User: The target is dTTP/UTP pyrophosphatase from Chloroflexota.

Target sequence: MKLVLASESPRRQEILSWLGLPYEVQPSETAESLLPGELPHRVAWRIALEKATTVGQTREPGTLVLAADTIVVLDGAILGKPEDADEARGMLRELRGREHVVITGVALQRAGQPVEPTPTASTTTVRMRSYSDQEIDRYVASGDPMDKAGAYAIQHVDFAPVAAIKGCYLNVVGLPLCLVGGLLHRYGVSNRGDKICRDVVGHDVAAPRRHPDGDPGRGK

Starting binder: MEGLTKEELKALMASDMELIAYLAEKAEETKDKKTKDFLTKEHKTANRILQQIIKVALKKIYGINAQ

A model of the two together, with the target as the first chain:
Amino acid sequence: MKLVLASESPRRQEILSWLGLPYEVQPSETAESLLPGELPHRVAWRIALEKATTVGQTREPGTLVLAADTIVVLDGAILGKPEDADEARGMLRELRGREHVVITGVALQRAGQPVEPTPTASTTTVRMRSYSDQEIDRYVASGDPMDKAGAYAIQHVDFAPVAAIKGCYLNVVGLPLCLVGGLLHRYGVSNRGDKICRDVVGHDVAAPRRHPDGDPGRGK
Amino acid sequence: MEGLTKEELKALMASDMELIAYLAEKAEETKDKKTKDFLTKEHKTANRILQQIIKVALKKIYGINAQ
């Protein structure tokens, strides 16, 4: 069985490599257009599906093609990649001190077979710190925002815009490995994606621990 | 960090995430510029440490050399 990642994202490539499965990279160019009235989680999944389908059309039957698409949603509006520095600053001001959601849609397509019709997406709530205008200006001047939805990266330690998350960290980075692992299991591909998410990156990491009264409550 | 168990690494990661959130909130509440700058610096340091903890955990538990 051959696995193809339809993404040129270096972060998605690195995260997928943690599964220890052989795979090839084949980027896909897909227009990121919105449909009228389309819910954000449907947008992320539909674009991921289009990427997987496009690449799958070039592959031998039976090849598994994995794709993902990540969007930032504030007050129901999708924030794309900024067109210029002014827009990047505007996005960062709108997100400042507030919660938004990051949604990553994931699609797994077997070449030569009908697409799985169930939308598949992961959602993480993100709270931004109240960074200053000076911090925004320095970060925008670095150029780092320009290729990122919502004009930020959770992993940028010099700016460090995120105060807390509720949900999957890897979803915010761009590839929710537990979700990807589940999709691969449905195609008979054994993997460690769920364990990696549980053991290393966690979920709901902003929740306080209560030492004096009891255990952490791992589904007890 | 090579001497920490899987459970100790998970606990350290969770504690660091709590510290990140606390420092962000405290920096927001603080009016004194010098104190706010100190808390913001510590918040960024805690974020850098989180990245290191994740890399160590991936290597120790799964043998993964993360970038």

Expert: All structures and binding effects here are computed, not measured.

User: The first trial is Asp16→Asn/Met17→Phe. In the binder's first helix, Met17 touches target Ile165, while Asp16 has no steady contact. Which way does predicted binding move?

Expert: Upward, making this the current lead. Phe17 rests against target Tyr169 and Val205, and Asn16 stays free. Aromatic packing may explain the gain, though neither edit is tested alone.

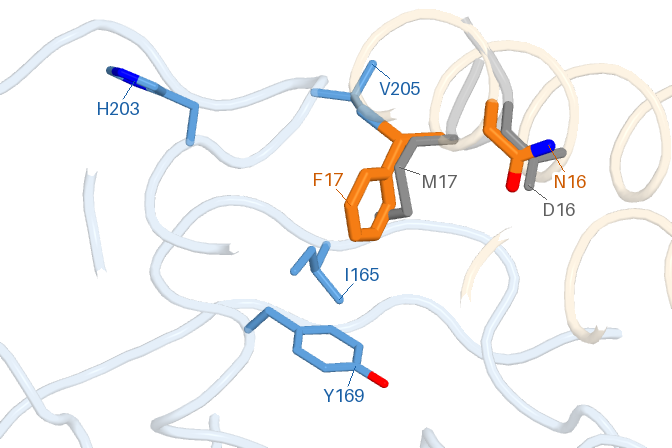
Asp16→Asn/Met17→Phe near target Ile165, Tyr169 and Val205, with old side chains gray, new ones orange and target residues blue. Dashes in these pictures mark polar contacts in a single prediction; a bond that most other predictions lack is treated as absent in the text.

User: Phe17→Tyr/Lys41→Asn changes that ring and a contact-free lysine in helix two. Is it correct that this outperforms the current lead in predicted binding?

Expert: No, it underperforms. Tyr17 keeps target Val205 but loses Tyr169, and Asn41 stays free. The added hydroxyl may suit this hydrophobic patch poorly.

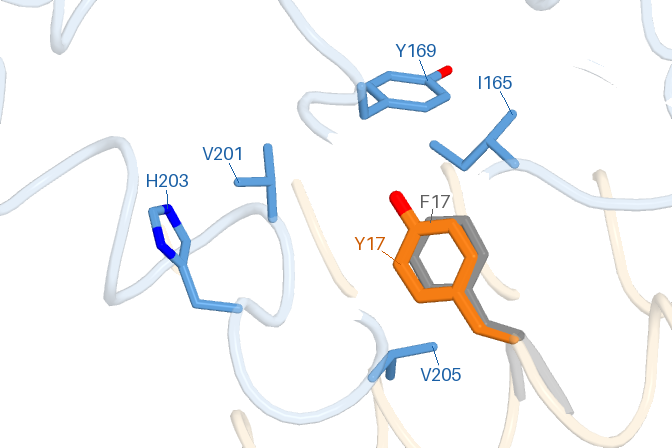
Phe17→Tyr near target Tyr169 and Val205.

User: In helix two, Asn47 touches target Ala160, and Ile54 touches Tyr169 and Val200. Is Asn47→Val/Ile54→Met predicted to bind more strongly?

Expert: No, it appears comparable, so the lead stands. Val47 adds target Val157, but Met54 loses Val200, and binder Arg48 loses its salt bridge to target Asp158. These changes may cancel.

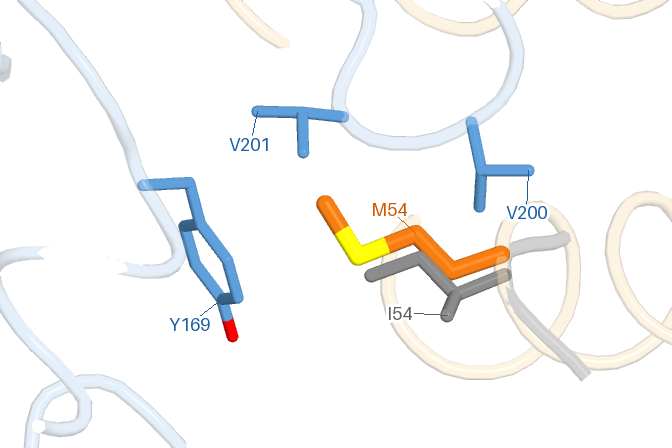
Ile54→Met near target Tyr169 and Val200.

User: His43 touches target Arg129 and Ala160 and hydrogen-bonds to Val162's backbone; Asp37 has no steady partner. Is Asp37→Glu/His43→Tyr a predicted improvement?

Expert: No, it's on par and isn't kept. Tyr43 adds a hydrogen bond to target Ala160's backbone, and Glu37 stays free. Binder Lys44 and Arg48 each lose an interaction with target Asp158, perhaps offsetting that bond.

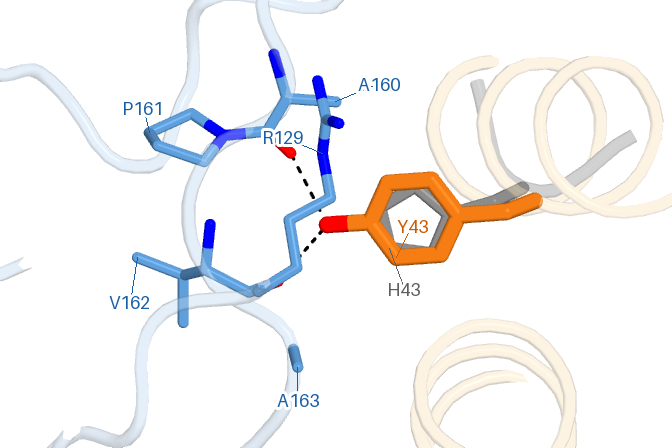
His43→Tyr near target Arg129, Ala160 and Val162.

User: Met13 touches target Val200 and Val201. Lys44 contacts target Asp158 and pairs with Glu135, but lies near Arg129. Where does modelled binding go with Met13→Arg/Lys44→Phe?

Expert: Upward, and both edits carry forward. Arg13 keeps both valine contacts, hydrogen-bonds to the target backbone from Asp199 to Val201, and forms a salt bridge with Asp204. Phe44 lies against target Arg129 and Ala160. The new bonds, relief of charge repulsion, or both could be responsible.

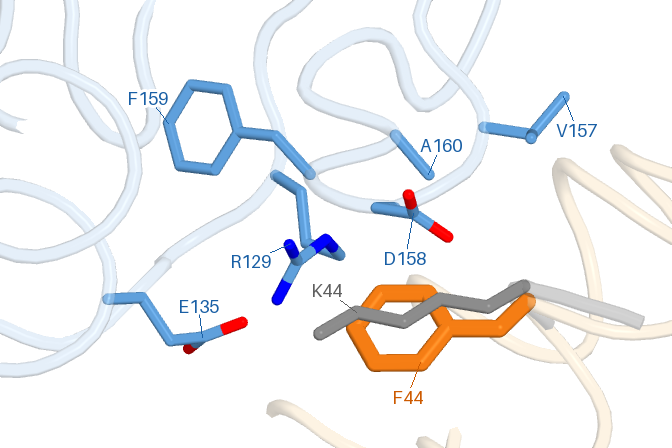
Lys44→Phe near target Arg129, Glu135 and Ala160.

User: In helix one, Glu18 grazes target Ala206, and Glu25 has no steady contact. Is Glu18→Asp/Glu25→Arg expected to outperform the current lead?

Expert: No, performance is on par, so neither edit stays. Asp18 is free, and Arg25 sits near target Arg127. A new salt bridge from binder Glu28 to that same target arginine may balance the repulsion.

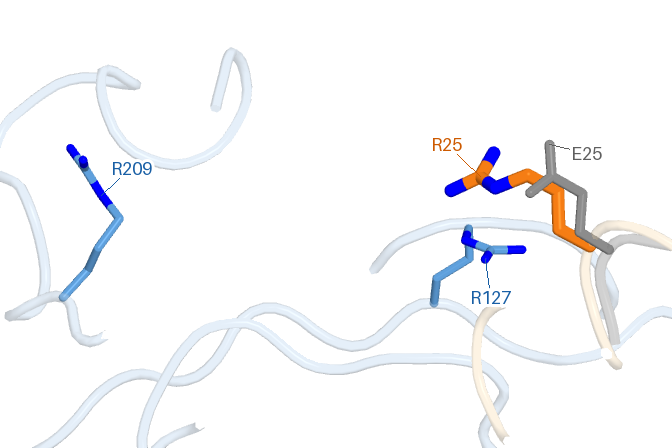
Glu25→Arg near target Arg127 and Arg209.

User: Gln51 touches target Gln155 and hydrogen-bonds to Tyr169; Leu58 meets target Trp18 and Val200. Is Gln51→Leu/Leu58→Met predicted to bind more strongly?

Expert: No, it appears to bind far more weakly. Leu51 trades its partners for target Val157, Met58 adds Ile196, and binder Tyr62 loses its bond to target Lys195's backbone. The lost hydrogen bonds are a plausible cause.

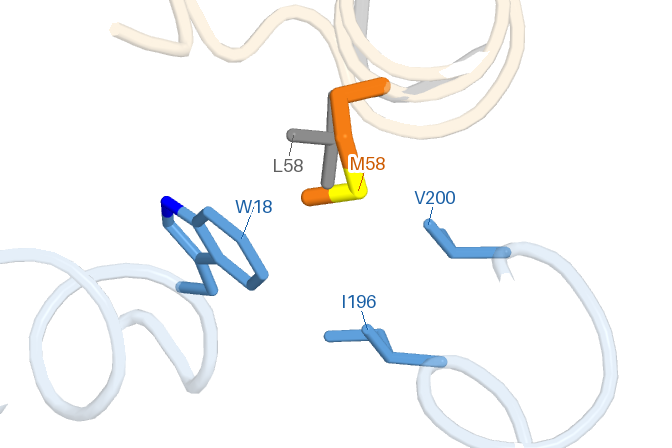
Leu58→Met near target Trp18, Ile196 and Val200.

User: Phe44 rests on target Arg129 and Ala160, and Ala57 on Val200. Is Phe44→Pro/Ala57→Val a predicted improvement?

Expert: No, it's a large step backward. Pro44 only brushes the target loop around Asp158, and Val57 shifts to Asp199. Proline removes the ring's broad surface and may also distort helix two.

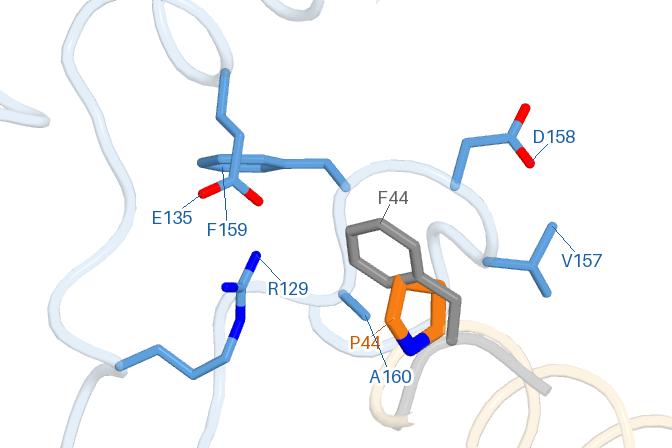
Phe44→Pro near target Arg129, Asp158 and Ala160.

User: Lys10 forms a salt bridge with target Asp199, and Asn47 touches Ala160. Which way does predicted binding move with Lys10→Tyr/Asn47→Lys?

Expert: Sharply downward. Tyr10 still touches target Asp199, but the salt bridges from binder positions 6 and 10 vanish. Lys47 hydrogen-bonds to the target backbone at Ala160 and Val162, yet sits near positive Arg129. Both edits probably worsen the charge match.

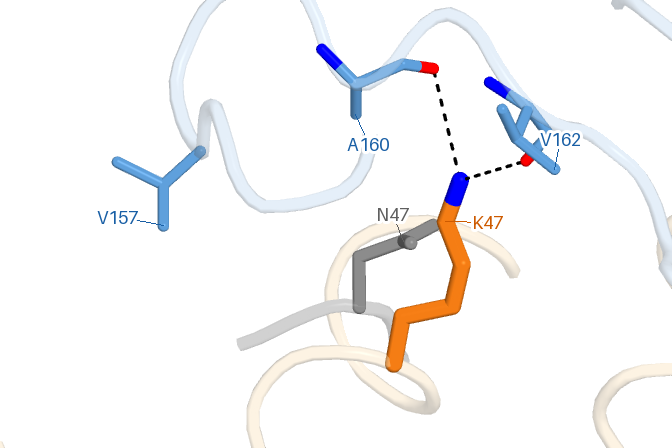
Asn47→Lys near target Val157, Ala160 and Val162.

User: Phe17 touches target Tyr169 and Val205, while Ile64, in the binder's tail, touches target Trp18. Does Phe17→Leu/Ile64→Tyr outperform the current lead in modelled binding?

Expert: No, it underperforms badly. Tyr64 adds target Ser17, but Leu17 keeps only Val205, and binder Ile54 also loses target Tyr169. Poorer packing around that tyrosine may be the cost.

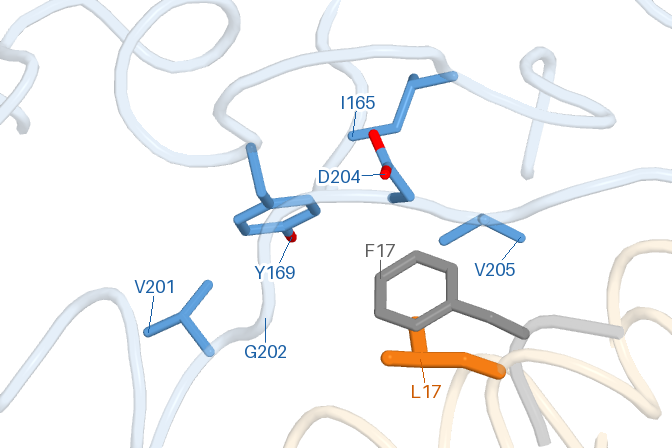
Phe17→Leu near target Tyr169 and Val205.

User: Ala11 has no steady contact, and His43 touches target Arg129 and Ala160. Is Ala11→Lys/His43→Tyr predicted to bind more strongly?

Expert: Yes, it appears to, and it becomes the current lead. Lys11 stays free. Tyr43 adds hydrogen bonds to the target backbone at Ala160 and Val162, while binder Phe44 gains target Asp158 and Phe159. Tyr43 brought no gain earlier beside Lys44, so it may need Phe44 as a neighbor, although Lys11 could also contribute.

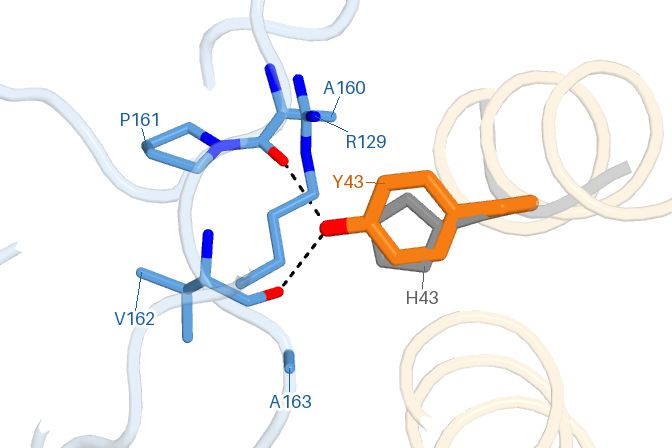
His43→Tyr beside target Arg129 and Ala160 through Ala163.

User: Ile20 grazes target Val162 and Ala163, and Ile61 grazes Asp199. Is Ile20→Tyr/Ile61→Phe a predicted improvement?

Expert: No, it's a big step backward. Tyr20 presses against both its neighbors and bonds to target Val162's backbone; Phe61 has no steady contact. Binder Phe17, Gln51 and Ile54 each lose a contact, suggesting that the added bulk shifts the fit.

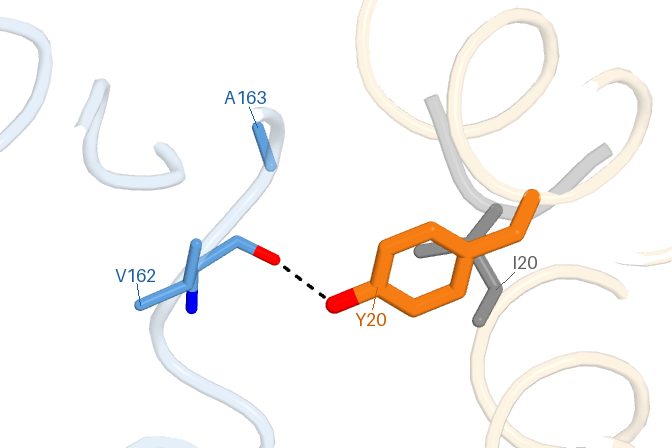
Ile20→Tyr near target Val162 and Ala163.

User: Phe17 sits against target Tyr169, and Ile64 against Trp18. Where does computed binding go with Phe17→Met/Ile64→Tyr?

Expert: Steeply downward. Met17 returns to target Ile165, Tyr64 hardly reaches Trp18, and packing on target Asp199 and Val200 thins. Losing the ring at 17 may hurt, but this trial and the Leu17 trial share Tyr64, which could also be responsible.

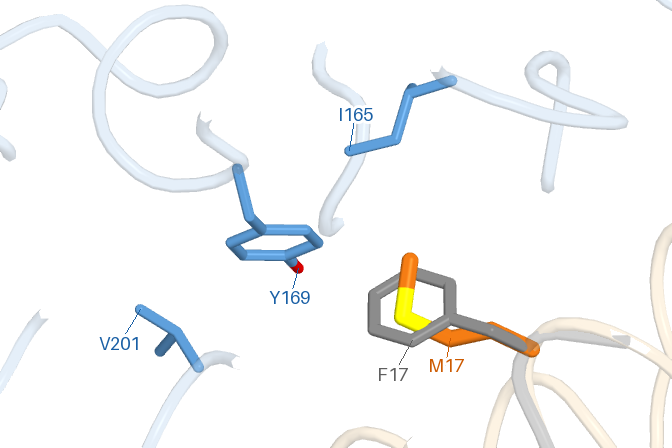
Phe17→Met near target Ile165 and Tyr169.

User: Arg13 hydrogen-bonds to the backbone of target Val200 and Val201, and Ala57 touches Val200. Is Arg13→Tyr/Ala57→Leu expected to outperform the current lead?

Expert: No, it underperforms. Tyr13 keeps target Val201 and adds His203, but loses Val200. Leu57 still touches that valine, while binder Ile54 no longer does. A looser fit there may explain the drop.

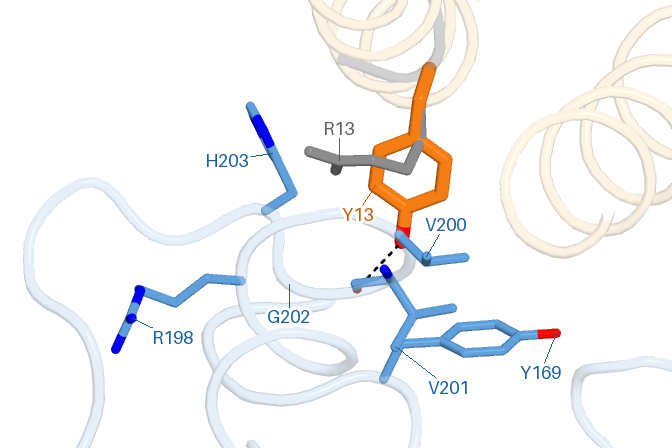
Arg13→Tyr near target Val200, Val201 and His203.

User: Ile54 touches target Tyr169, Val200 and Val201; Leu58 touches Trp18 and Val200. Is Ile54→Val/Leu58→Trp predicted to bind more strongly?

Expert: No, it appears far weaker. No reliable bound arrangement emerges, so contacts can't explain it. Shrinking one side chain while enlarging its neighbor may spoil the hydrophobic fit.

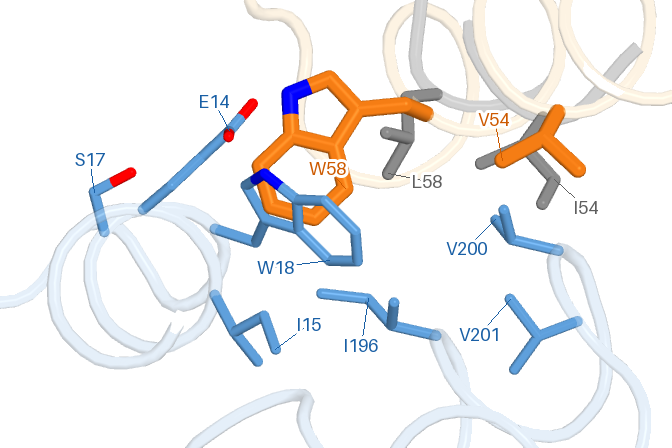
Ile54→Val/Leu58→Trp laid onto the current lead's pose, near target Trp18, Ile196 and Val200.

User: Ile20 skims target Val162 and Ala163, and Leu58 meets Trp18 and Val200. Is Ile20→Val/Leu58→Val a predicted improvement?

Expert: No, it's a major setback, and the binder's placement is again uncertain. Valine might be too short at 58, and it favors helices less than leucine does.

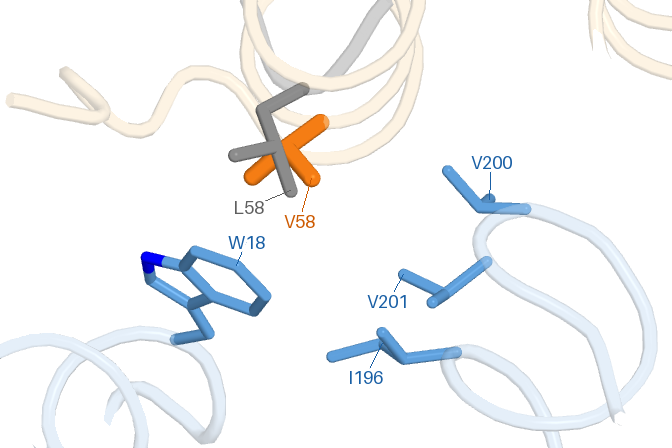
Leu58→Val near target Trp18 and Val200.

User: Phe44 covers target Arg129 and Asp158 through Ala160, while Arg48 touches Val157. Which way does predicted binding move with Phe44→Ile/Arg48→Gly?

Expert: Downward. Ile44 only skims target Val157 and Asp158, and Gly48 scarcely reaches Val157. Less coverage of this loop probably matters, and glycine may loosen the helix.

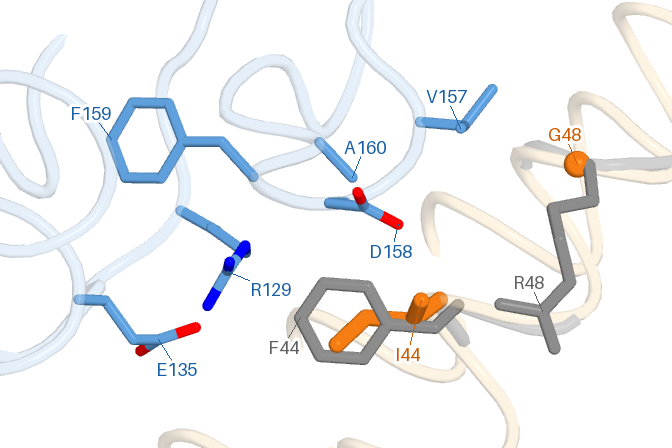
Phe44→Ile/Arg48→Gly near target Arg129 and Val157 through Ala160.

User: Ala24 touches target Ala163. Tyr62 contacts target Arg192, Ile196 and Val200, and both touches and hydrogen-bonds to Lys195 and Asp199. Does Ala24→Gly/Tyr62→His outperform the current lead in predicted binding?

Expert: No, it underperforms. Gly24 loses its contact. His62 bonds to target Arg192 and Asp199 but gives up Val200 and the bond to Lys195's backbone. Reduced packing at either site could be the reason.

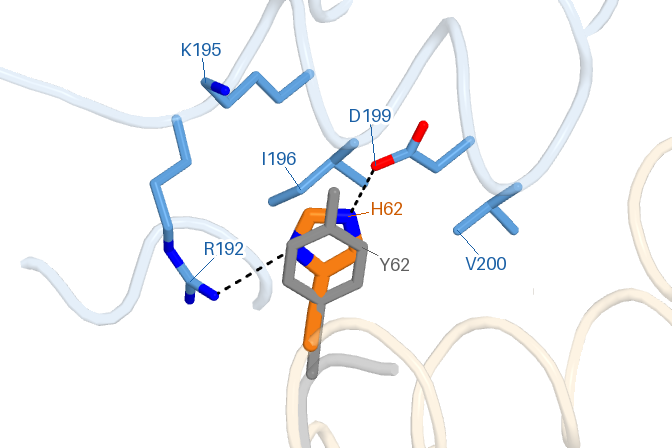
Tyr62→His near target Arg192, Lys195 and Asp199.

User: Which design comes out best?

Expert: The one carrying Ala11→Lys/Met13→Arg/Asp16→Asn/Met17→Phe/His43→Tyr/Lys44→Phe. It is predicted to bind far better than the start, with a confidently modelled interface.

Final binder: MEGLTKEELKKLRASNFELIAYLAEKAEETKDKKTKDFLTKEYFTANRILQQIIKVALKKIYGINAQ

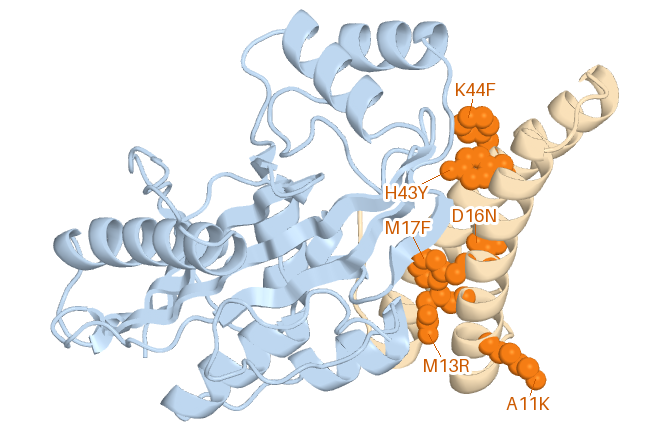
The final complex, with the target pale blue, the binder pale orange and changed side chains as orange spheres.

User: What does this target want from a binder?

Expert: The predictions favor a closely fitted hydrophobic center, with binder Phe17, Ile54, Ala57 and Leu58 covering target Tyr169, Val200 and Trp18. Beside target Arg129 and the Ala160 loop, they favor the aromatic pair Tyr43 and Phe44.

They also favor polar anchors: Arg13 bonding to the target backbone, Gln51 to target Tyr169, and Tyr62 to target Asp199, with binder Lys6 and Lys10 nearby. Because edits come in pairs, these individual roles remain inferences.

The predictions argue against positive charge near target Arg129, extra bulk at binder positions 20 and 61, much larger or smaller side chains at 58, and proline or glycine in the helices. New contacts seldom pay when they displace established ones.